# Side-chain swaps in a nanobody against a NifU N-terminal domain protein

The target is a NIF system FeS cluster assembly NifU N-terminal domain-containing protein from Bacteria candidate phyla.

Target sequence: MRYSPTLIDHFLNPRNAGLMREPDGVGEDEYAGCGDLARFFLRVREGRAIEVRFQTYGCGPTIAAASVASEIMAGRAVEDLAHVKAEAIERALDGLPDDRKHAADVVAGALRAAARHCLSRRGRDV

Starting nanobody, numbered sequentially rather than by an antibody scheme: QVQLQESGGGLVQPGGSLRLSCAASGTILKNKPLGWYRQAPGKERELVASINRADNALYAESVEGRFTISRDNVKNTLYLQMNSLKPEDTAMYYCRDFDSKSWGQGTQVTVSS

Here is the predicted structure of the unmutated complex.
Amino acid sequence: MRYSPTLIDHFLNPRNAGLMREPDGVGEDEYAGCGDLARFFLRVREGRAIEVRFQTYGCGPTIAAASVASEIMAGRAVEDLAHVKAEAIERALDGLPDDRKHAADVVAGALRAAARHCLSRRGRDV
Amino acid sequence: QVQLQESGGGLVQPGGSLRLSCAASGTILKNKPLGWYRQAPGKERELVASINRADNALYAESVEGRFTISRDNVKNTLYLQMNSLKPEDTAMYYCRDFDSKSWGQGTQVTVSS
């Protein structure tokens, strides 16, 4: 198996998968090549993402990437999520094969989109 | 007591197809993480296909594009559809329930001309 034990564990037992009622931030990204999609939901309190949940449509590595990202980003400042890099997600999976690198890109993009959505809403609250 | 019973193995020519079945008793396979392993003579047992609780699949590189894992919740059965079989696919095939850590007894697949 060319996937790490960490990736297989997150694939078989995804953490934080599912929807969120009335999220504070929502974002998604899609890989144009194969149509893999990740969508993240954030619950934010005092500027921190106290809950991170996700949906994915696509291959197993994308599911595992979203799962590990939801785990490592929980409790972080929303501004940190707005700048998350695909490389951090790939390292948390203990690597990705070259032909599966898009999994980390899609997940990082969706997290950044969710964080930016949350930050834009805060500028509009009265 | 969880019991898993594989079937559908046999002798097939290169390029042929087989469908393996793993019938379960003493447990419900719905929403369980499950897998197919294989063991060739003199080699360690290796994971070749797995299905998570949401029916997403993950494959070993050597079988990706040729094998398909699926489950039928009505029949309480896990399947492995094997297409474009190669001599390298010759092995004893086992199903596994990752939650109970149960194994089946195995079914032999032999691919030879």

All structures and effects on binding here are a model's predictions, not measurements.

## Trial 1: L29F, A54D and F98Y

The binder's F98, in CDR3, rests against target L12, while L29 and A54 make no lasting contact. According to the prediction, these swaps make the binder better at holding the target, and all three carry forward.

Y98 keeps an aromatic ring on L12, and F29 and D54 stay off the target. Binder E44 gains a salt bridge to target R2, L47 moves from M1 to I8, and S50 meets F11, while P33 and N52 ease off L12. The fit seems to shift, but no single swap can take the credit.

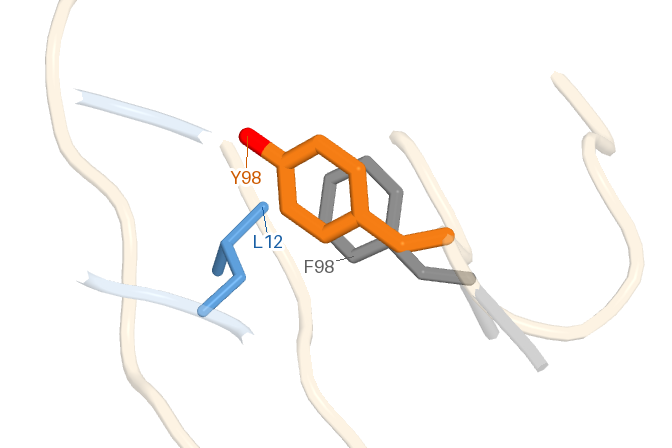
F98Y beside target L12, with the old side chain gray, the new one orange and target residues blue. These views use one predicted model apiece and draw its polar contacts as dashes; the discussion ignores those that don't recur across predictions.

## Trial 2: L58Y

The binder's L58, in CDR2, nestles among target Y3, L7, F11, G60 and P61. With L58Y, the modelled complex seems far more loosely bound.

No reliable pose emerges. Leucine suits this largely nonpolar pocket, which probably lacks room for a longer, rigid ring with a hydroxyl at its tip.

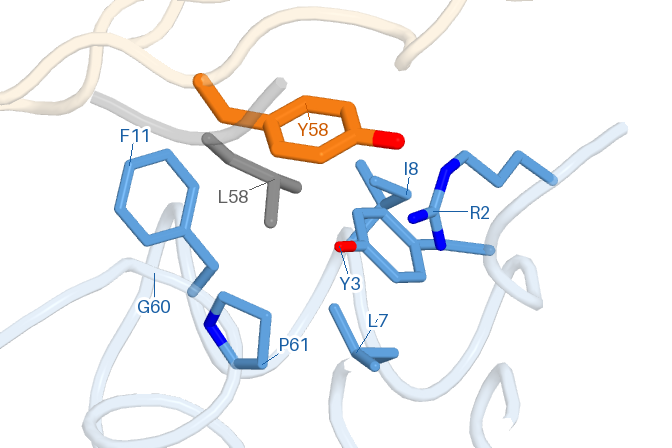
L58Y among target Y3, L7, F11, G60 and P61.

## Trial 3: Y98L

The binder's Y98 lies against L12, on a target helix. Swapped into the best design so far, Y98L severely impairs predicted binding.

The model cannot place this variant with confidence. Leucine is hydrophobic too, so the loss suggests that the ring's reach or flat face matters.

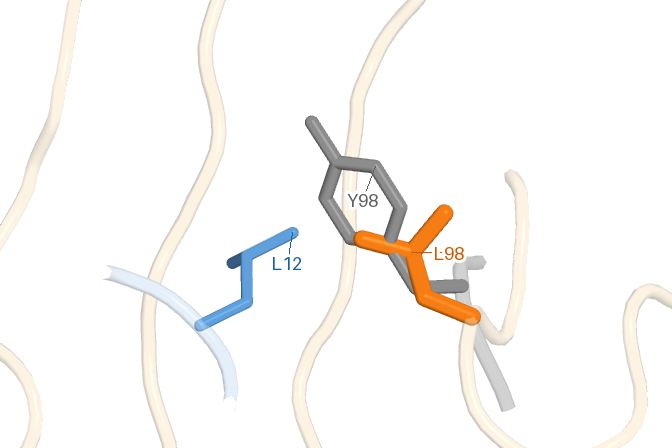
Y98L next to target L12.

## Trial 4: N56Y and Y59W

In CDR2, N56 touches target F11 and I63, and Y59 makes a backbone hydrogen bond to target Y3. Under these swaps, predicted binding is much worse.

Y56 keeps I63 but loses F11, and W59 only grazes Y3. Binder S50 also slips off F11, although P33 regains L12. The larger rings may push CDR2 out of position, with either or both responsible.

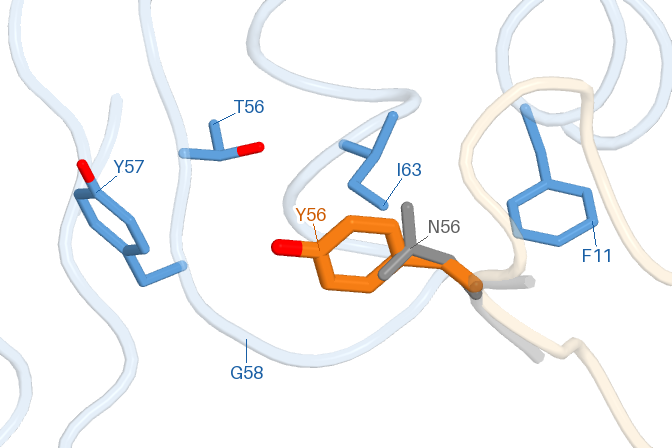
N56Y with target F11, T56, Y57, G58 and I63.

## Trial 5: Y98I

This swap again replaces the tyrosine lying on target L12. The prediction is that Y98I makes the binder far worse at holding the target.

I98 still reaches L12, and binder P33, L47 and R53 pick up target L12, M1 and N13, respectively. However, the E44 salt bridge, the S50 contact with F11 and the backbone bond from A57 to target G60 all go. As with leucine, a branched chain seems a poor substitute for the ring, perhaps because the binder settles differently.

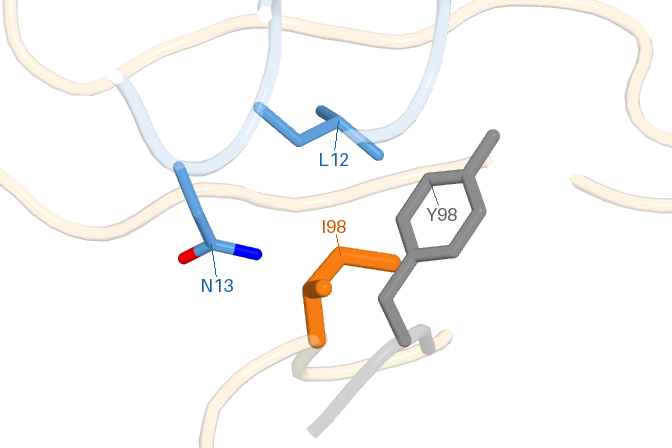
Y98I near target L12 and N13.

## Trial 6: A57L

The binder's A57 is hydrogen-bonded to target G60, backbone to backbone. With A57L, the computed complex seems more tightly bound, so the swap is kept.

L57 preserves that bond and adds no steady contact, while binder S50 loosens from target F11. The contacts don't explain the gain, though leucine might help steady CDR2.

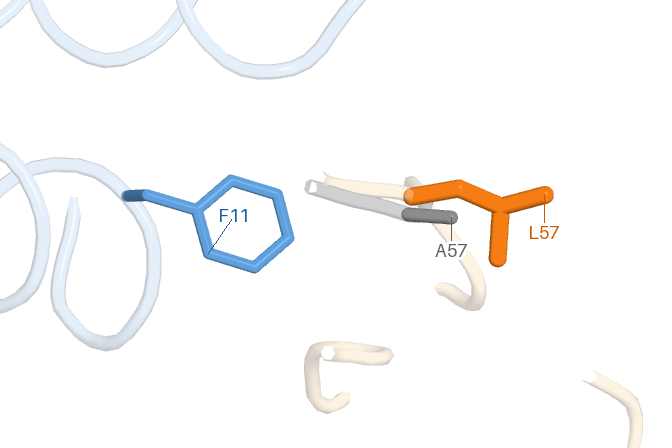
A57L near target F11.

## Trial 7: L57V and L58N

Binder L57 holds the backbone bond to target G60, and L58 fills the pocket beside it. Introduced into the best design so far, this pair sharply impairs predicted binding.

The variant has no dependable pose. Asparagine would bring a polar amide into a greasy pocket, and valine's branching near the backbone could disturb the G60 bond. The trial cannot separate these effects.

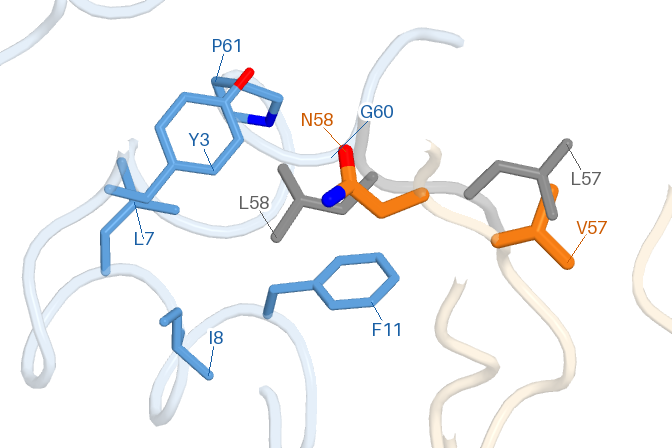
L58N and L57V with target Y3, L7, I8, F11, G60 and P61.

## Trial 8: N52I, L57W and Y98F

Binder N52 hydrogen-bonds to the backbone of target F11 and leans on F11 and L12. L57 pairs with target G60, and Y98 covers L12. Under these swaps, binding is expected to be much worse.

No convincing complex forms in the model. Phenylalanine at 98 touched L12 in the starting design, so suspicion falls more on isoleucine, whose side chain cannot hydrogen-bond, or on the bulky tryptophan.

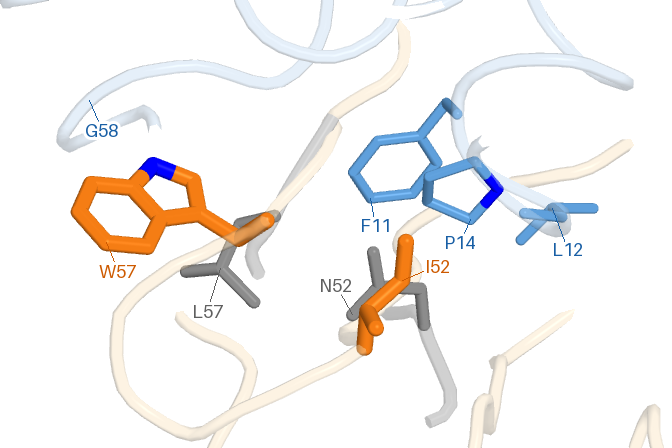
N52I and L57W near target F11, L12, P14 and G58.

## Trial 9: S50Y, L57Y and Y59F

Binder S50 only brushes target F11 and L12. L57 makes its backbone bond to target G60, and Y59 makes backbone bonds to Y3 and R100. According to the prediction, these swaps leave the binder far worse at holding the target.

The pose becomes uncertain. A tyrosine in place of the small serine could crowd the target helix, but the other swaps may contribute.

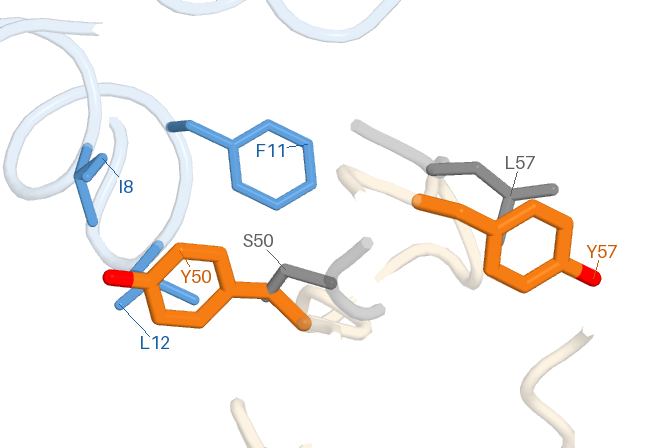
S50Y and L57Y near target I8, F11 and L12.

## Trial 10: N52R and L57A

Binder N52 and L57 hydrogen-bond to the target backbone at F11 and G60, respectively. With N52R and L57A, the modelled complex seems much more loosely bound.

R52 keeps the F11 bond and extends to target P14. A57, however, loses the G60 bond and only skims F11, and binder N56 leaves I63. Alanine supported that G60 bond earlier, so the long arginine may be displacing the loop, on top of losing leucine's advantage.

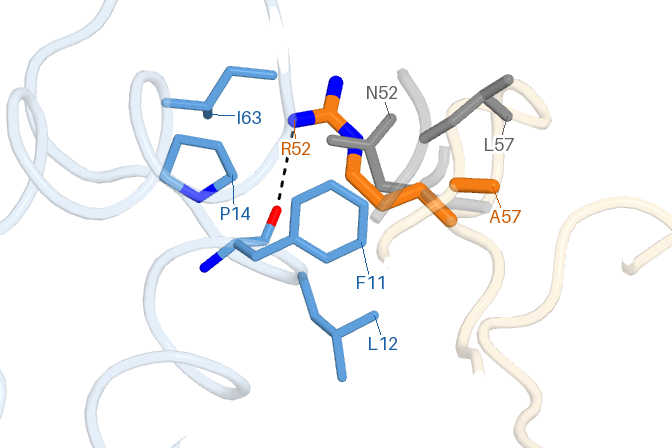
N52R and L57A with target F11, L12, P14 and I63.

## Trial 11: I28T and K30S

Neither of these CDR1 residues has a steady contact with the target. Swapped into the best design so far, the pair leaves predicted binding about the same, and it is not kept.

T28 and S30 also stay clear of the target, which probably explains why smaller, polar side chains matter little here.

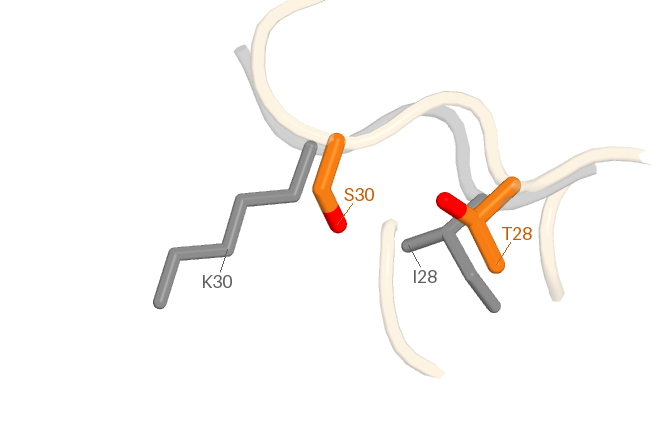
I28T and K30S, with no target residue close enough to draw.

## Trial 12: S50T, L58P and Y98Q

Binder S50 grazes target F11 and L12, L58 occupies the nonpolar pocket, and Y98 rests on L12. Under these swaps, computed binding is far worse.

The model finds no trustworthy placement. Proline would shorten the pocket side chain and constrain the backbone, while glutamine trades the ring for a polar amide. Both positions were sensitive to single swaps, so this says little about S50T.

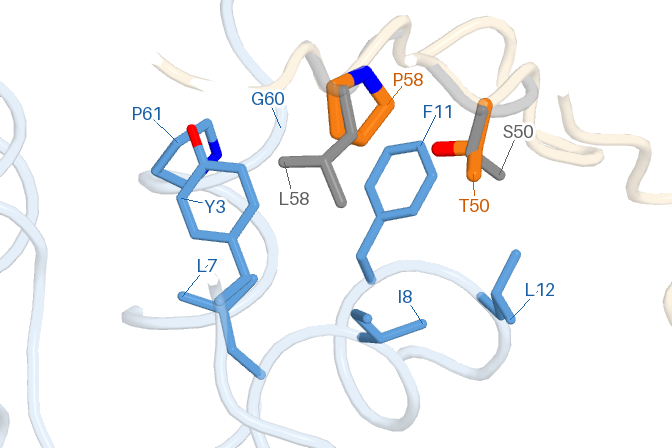
L58P and S50T, laid onto the earlier design's pose, with target Y3, L7, I8, F11, L12, G60 and P61.

## Trial 13: I28T, D55G and D99K

The binder's I28, D55 and D99 all lack lasting target contacts. The prediction has these swaps making the binder worse at holding the target.

The replacements make no steady contacts either, so the interface offers no explanation. Reversing the charge next to binder Y98 might unsettle CDR3, but D99K is never tested alone.

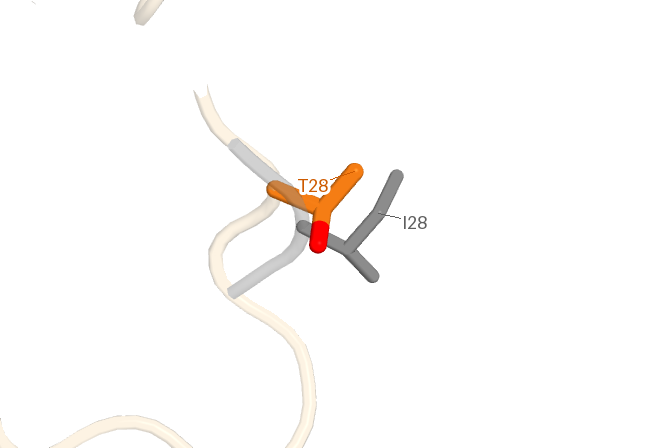
I28T, with no target residue near enough to show.

## Trial 14: P33N and D55G

The binder's P33, in CDR1, makes only glancing contact with target L12, and D55 has no steady partner. With these swaps, the predicted complex seems more tightly bound, and both carry forward.

N33 sits against L12 and hydrogen-bonds to its backbone and to target N13. Binder R53 also gains a bond to N13, while G55 stays off the target. An amide can donate and accept hydrogen bonds where the target helix gives way to a loop, which proline's side chain cannot. That makes N33 the likelier cause, although G55 may contribute.

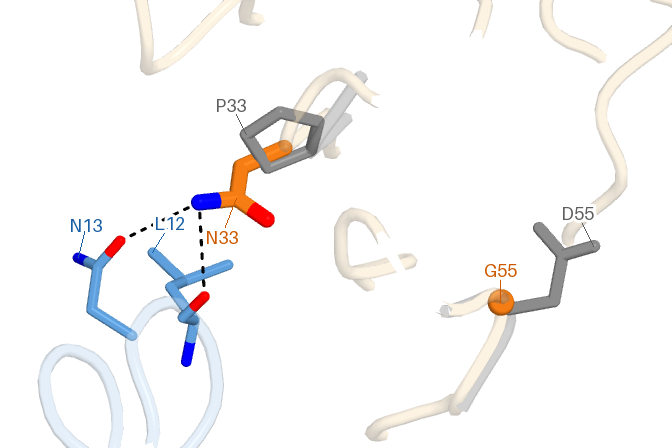
P33N and D55G with target L12 and N13.

## Trial 15: N33F and N56E

Binder N33 bonds to target L12 and N13, and N56 lies against F11 and I63. Placed in the best design so far, N33F and N56E greatly impair predicted binding.

No pose is well supported. Phenylalanine adds bulk and cannot make the amide's bonds, while glutamate puts a charge against hydrophobic residues. Either could be enough.

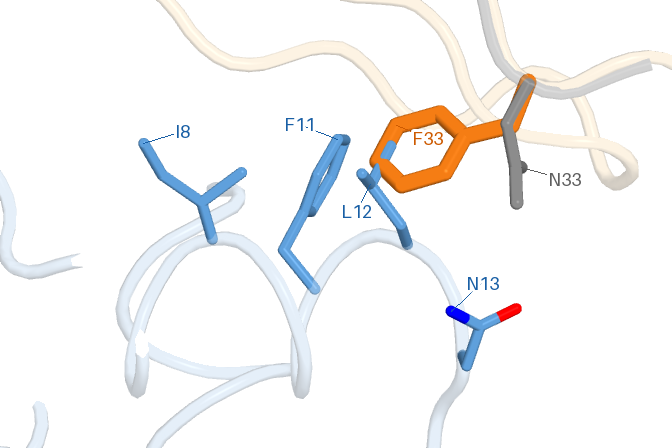
N33F, laid onto the earlier design's pose, near target I8, F11, L12 and N13.

## Trial 16: N33T

Here only the asparagine bonded to target L12 and N13 changes. Under N33T, modelled binding is far worse.

The binder loses its well-defined pose. Threonine is polar, but its hydroxyl probably lacks the amide's reach and geometry. Since proline allowed a pose without those bonds, threonine may also disturb the local fit.

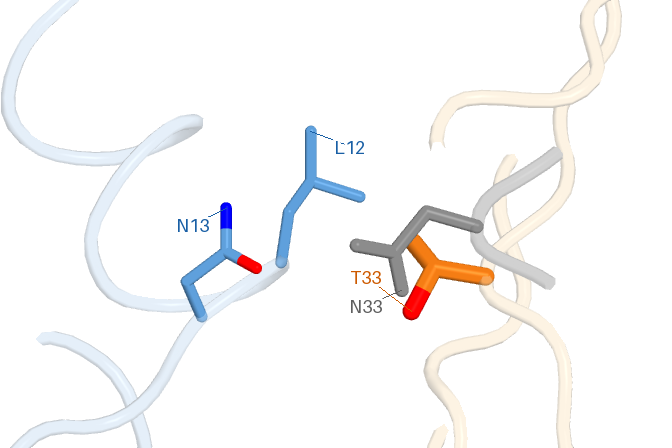
N33T beside target L12 and N13.

## Trial 17: I28T, F29L and N33P

Binder I28 and F29 have no steady target partners, while N33 bonds to L12 and N13. According to the prediction, these swaps make the binder worse at holding the target.

T28 and L29 stay off the target, P33 only brushes L12, and binder R53 loses its bond to N13. With G55 still present, this supports a role for N33, though the other swaps prevent a clean test.

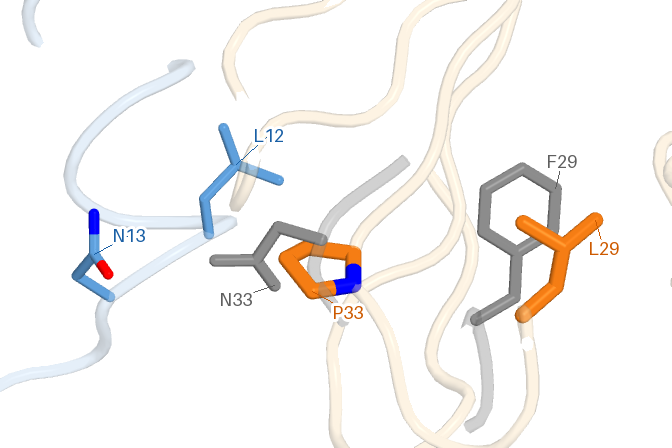
N33P and F29L with target L12 and N13.

## What this target wants from a binder

The best design comes from trial 14. It carries L29F, P33N, A54D, D55G, A57L and F98Y, and is predicted to bind far better than the start, with a confidently modelled interface.

Final sequence: QVQLQESGGGLVQPGGSLRLSCAASGTIFKNKNLGWYRQAPGKERELVASINRDGNLLYAESVEGRFTISRDNVKNTLYLQMNSLKPEDTAMYYCRDYDSKSWGQGTQVTVSS

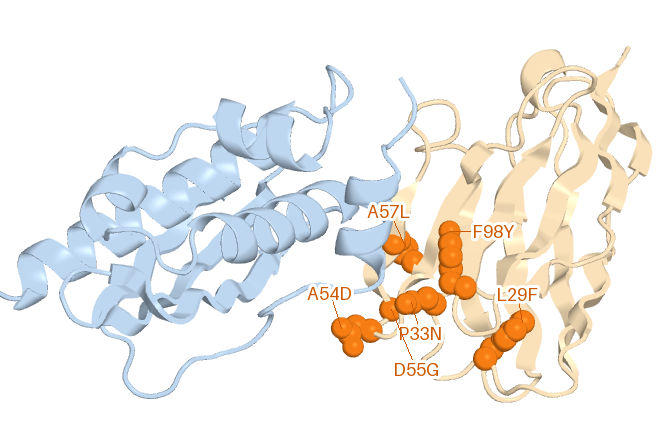
The whole final complex, with the target pale blue, the binder pale orange and side chains that differ from the start as orange spheres.

The predictions favor close nonpolar cover of the target helix bearing L7, I8, F11 and L12. On the binder, that means leucine at 58 in the pocket by F11, L47 against I8, and an aromatic ring at 98 on L12, with tyrosine in the best design.

Around that patch, they favor compact amides: N33 bonding to target L12 and N13, N52 bonding to the F11 backbone, and N56 lying against F11 and I63. Binder R53 adds a bond to N13. Position 57, where leucine is preferred to alanine, makes a backbone bond to target G60, and Y59 makes backbone bonds to Y3 and R100.

Acidic framework residues complement the target's arginines, with E44 and E46 meeting R2 and E64 meeting R100, although binder E61 sits near the like-charged target D99. None of these glutamates is tested by a swap.

The clearest things to avoid, according to the predictions, are tyrosine at 58, leucine or isoleucine at 98, and threonine at 33. Large rings elsewhere in CDR2 and replacements for N52 or N56 also look risky, though that evidence comes only from combined swaps.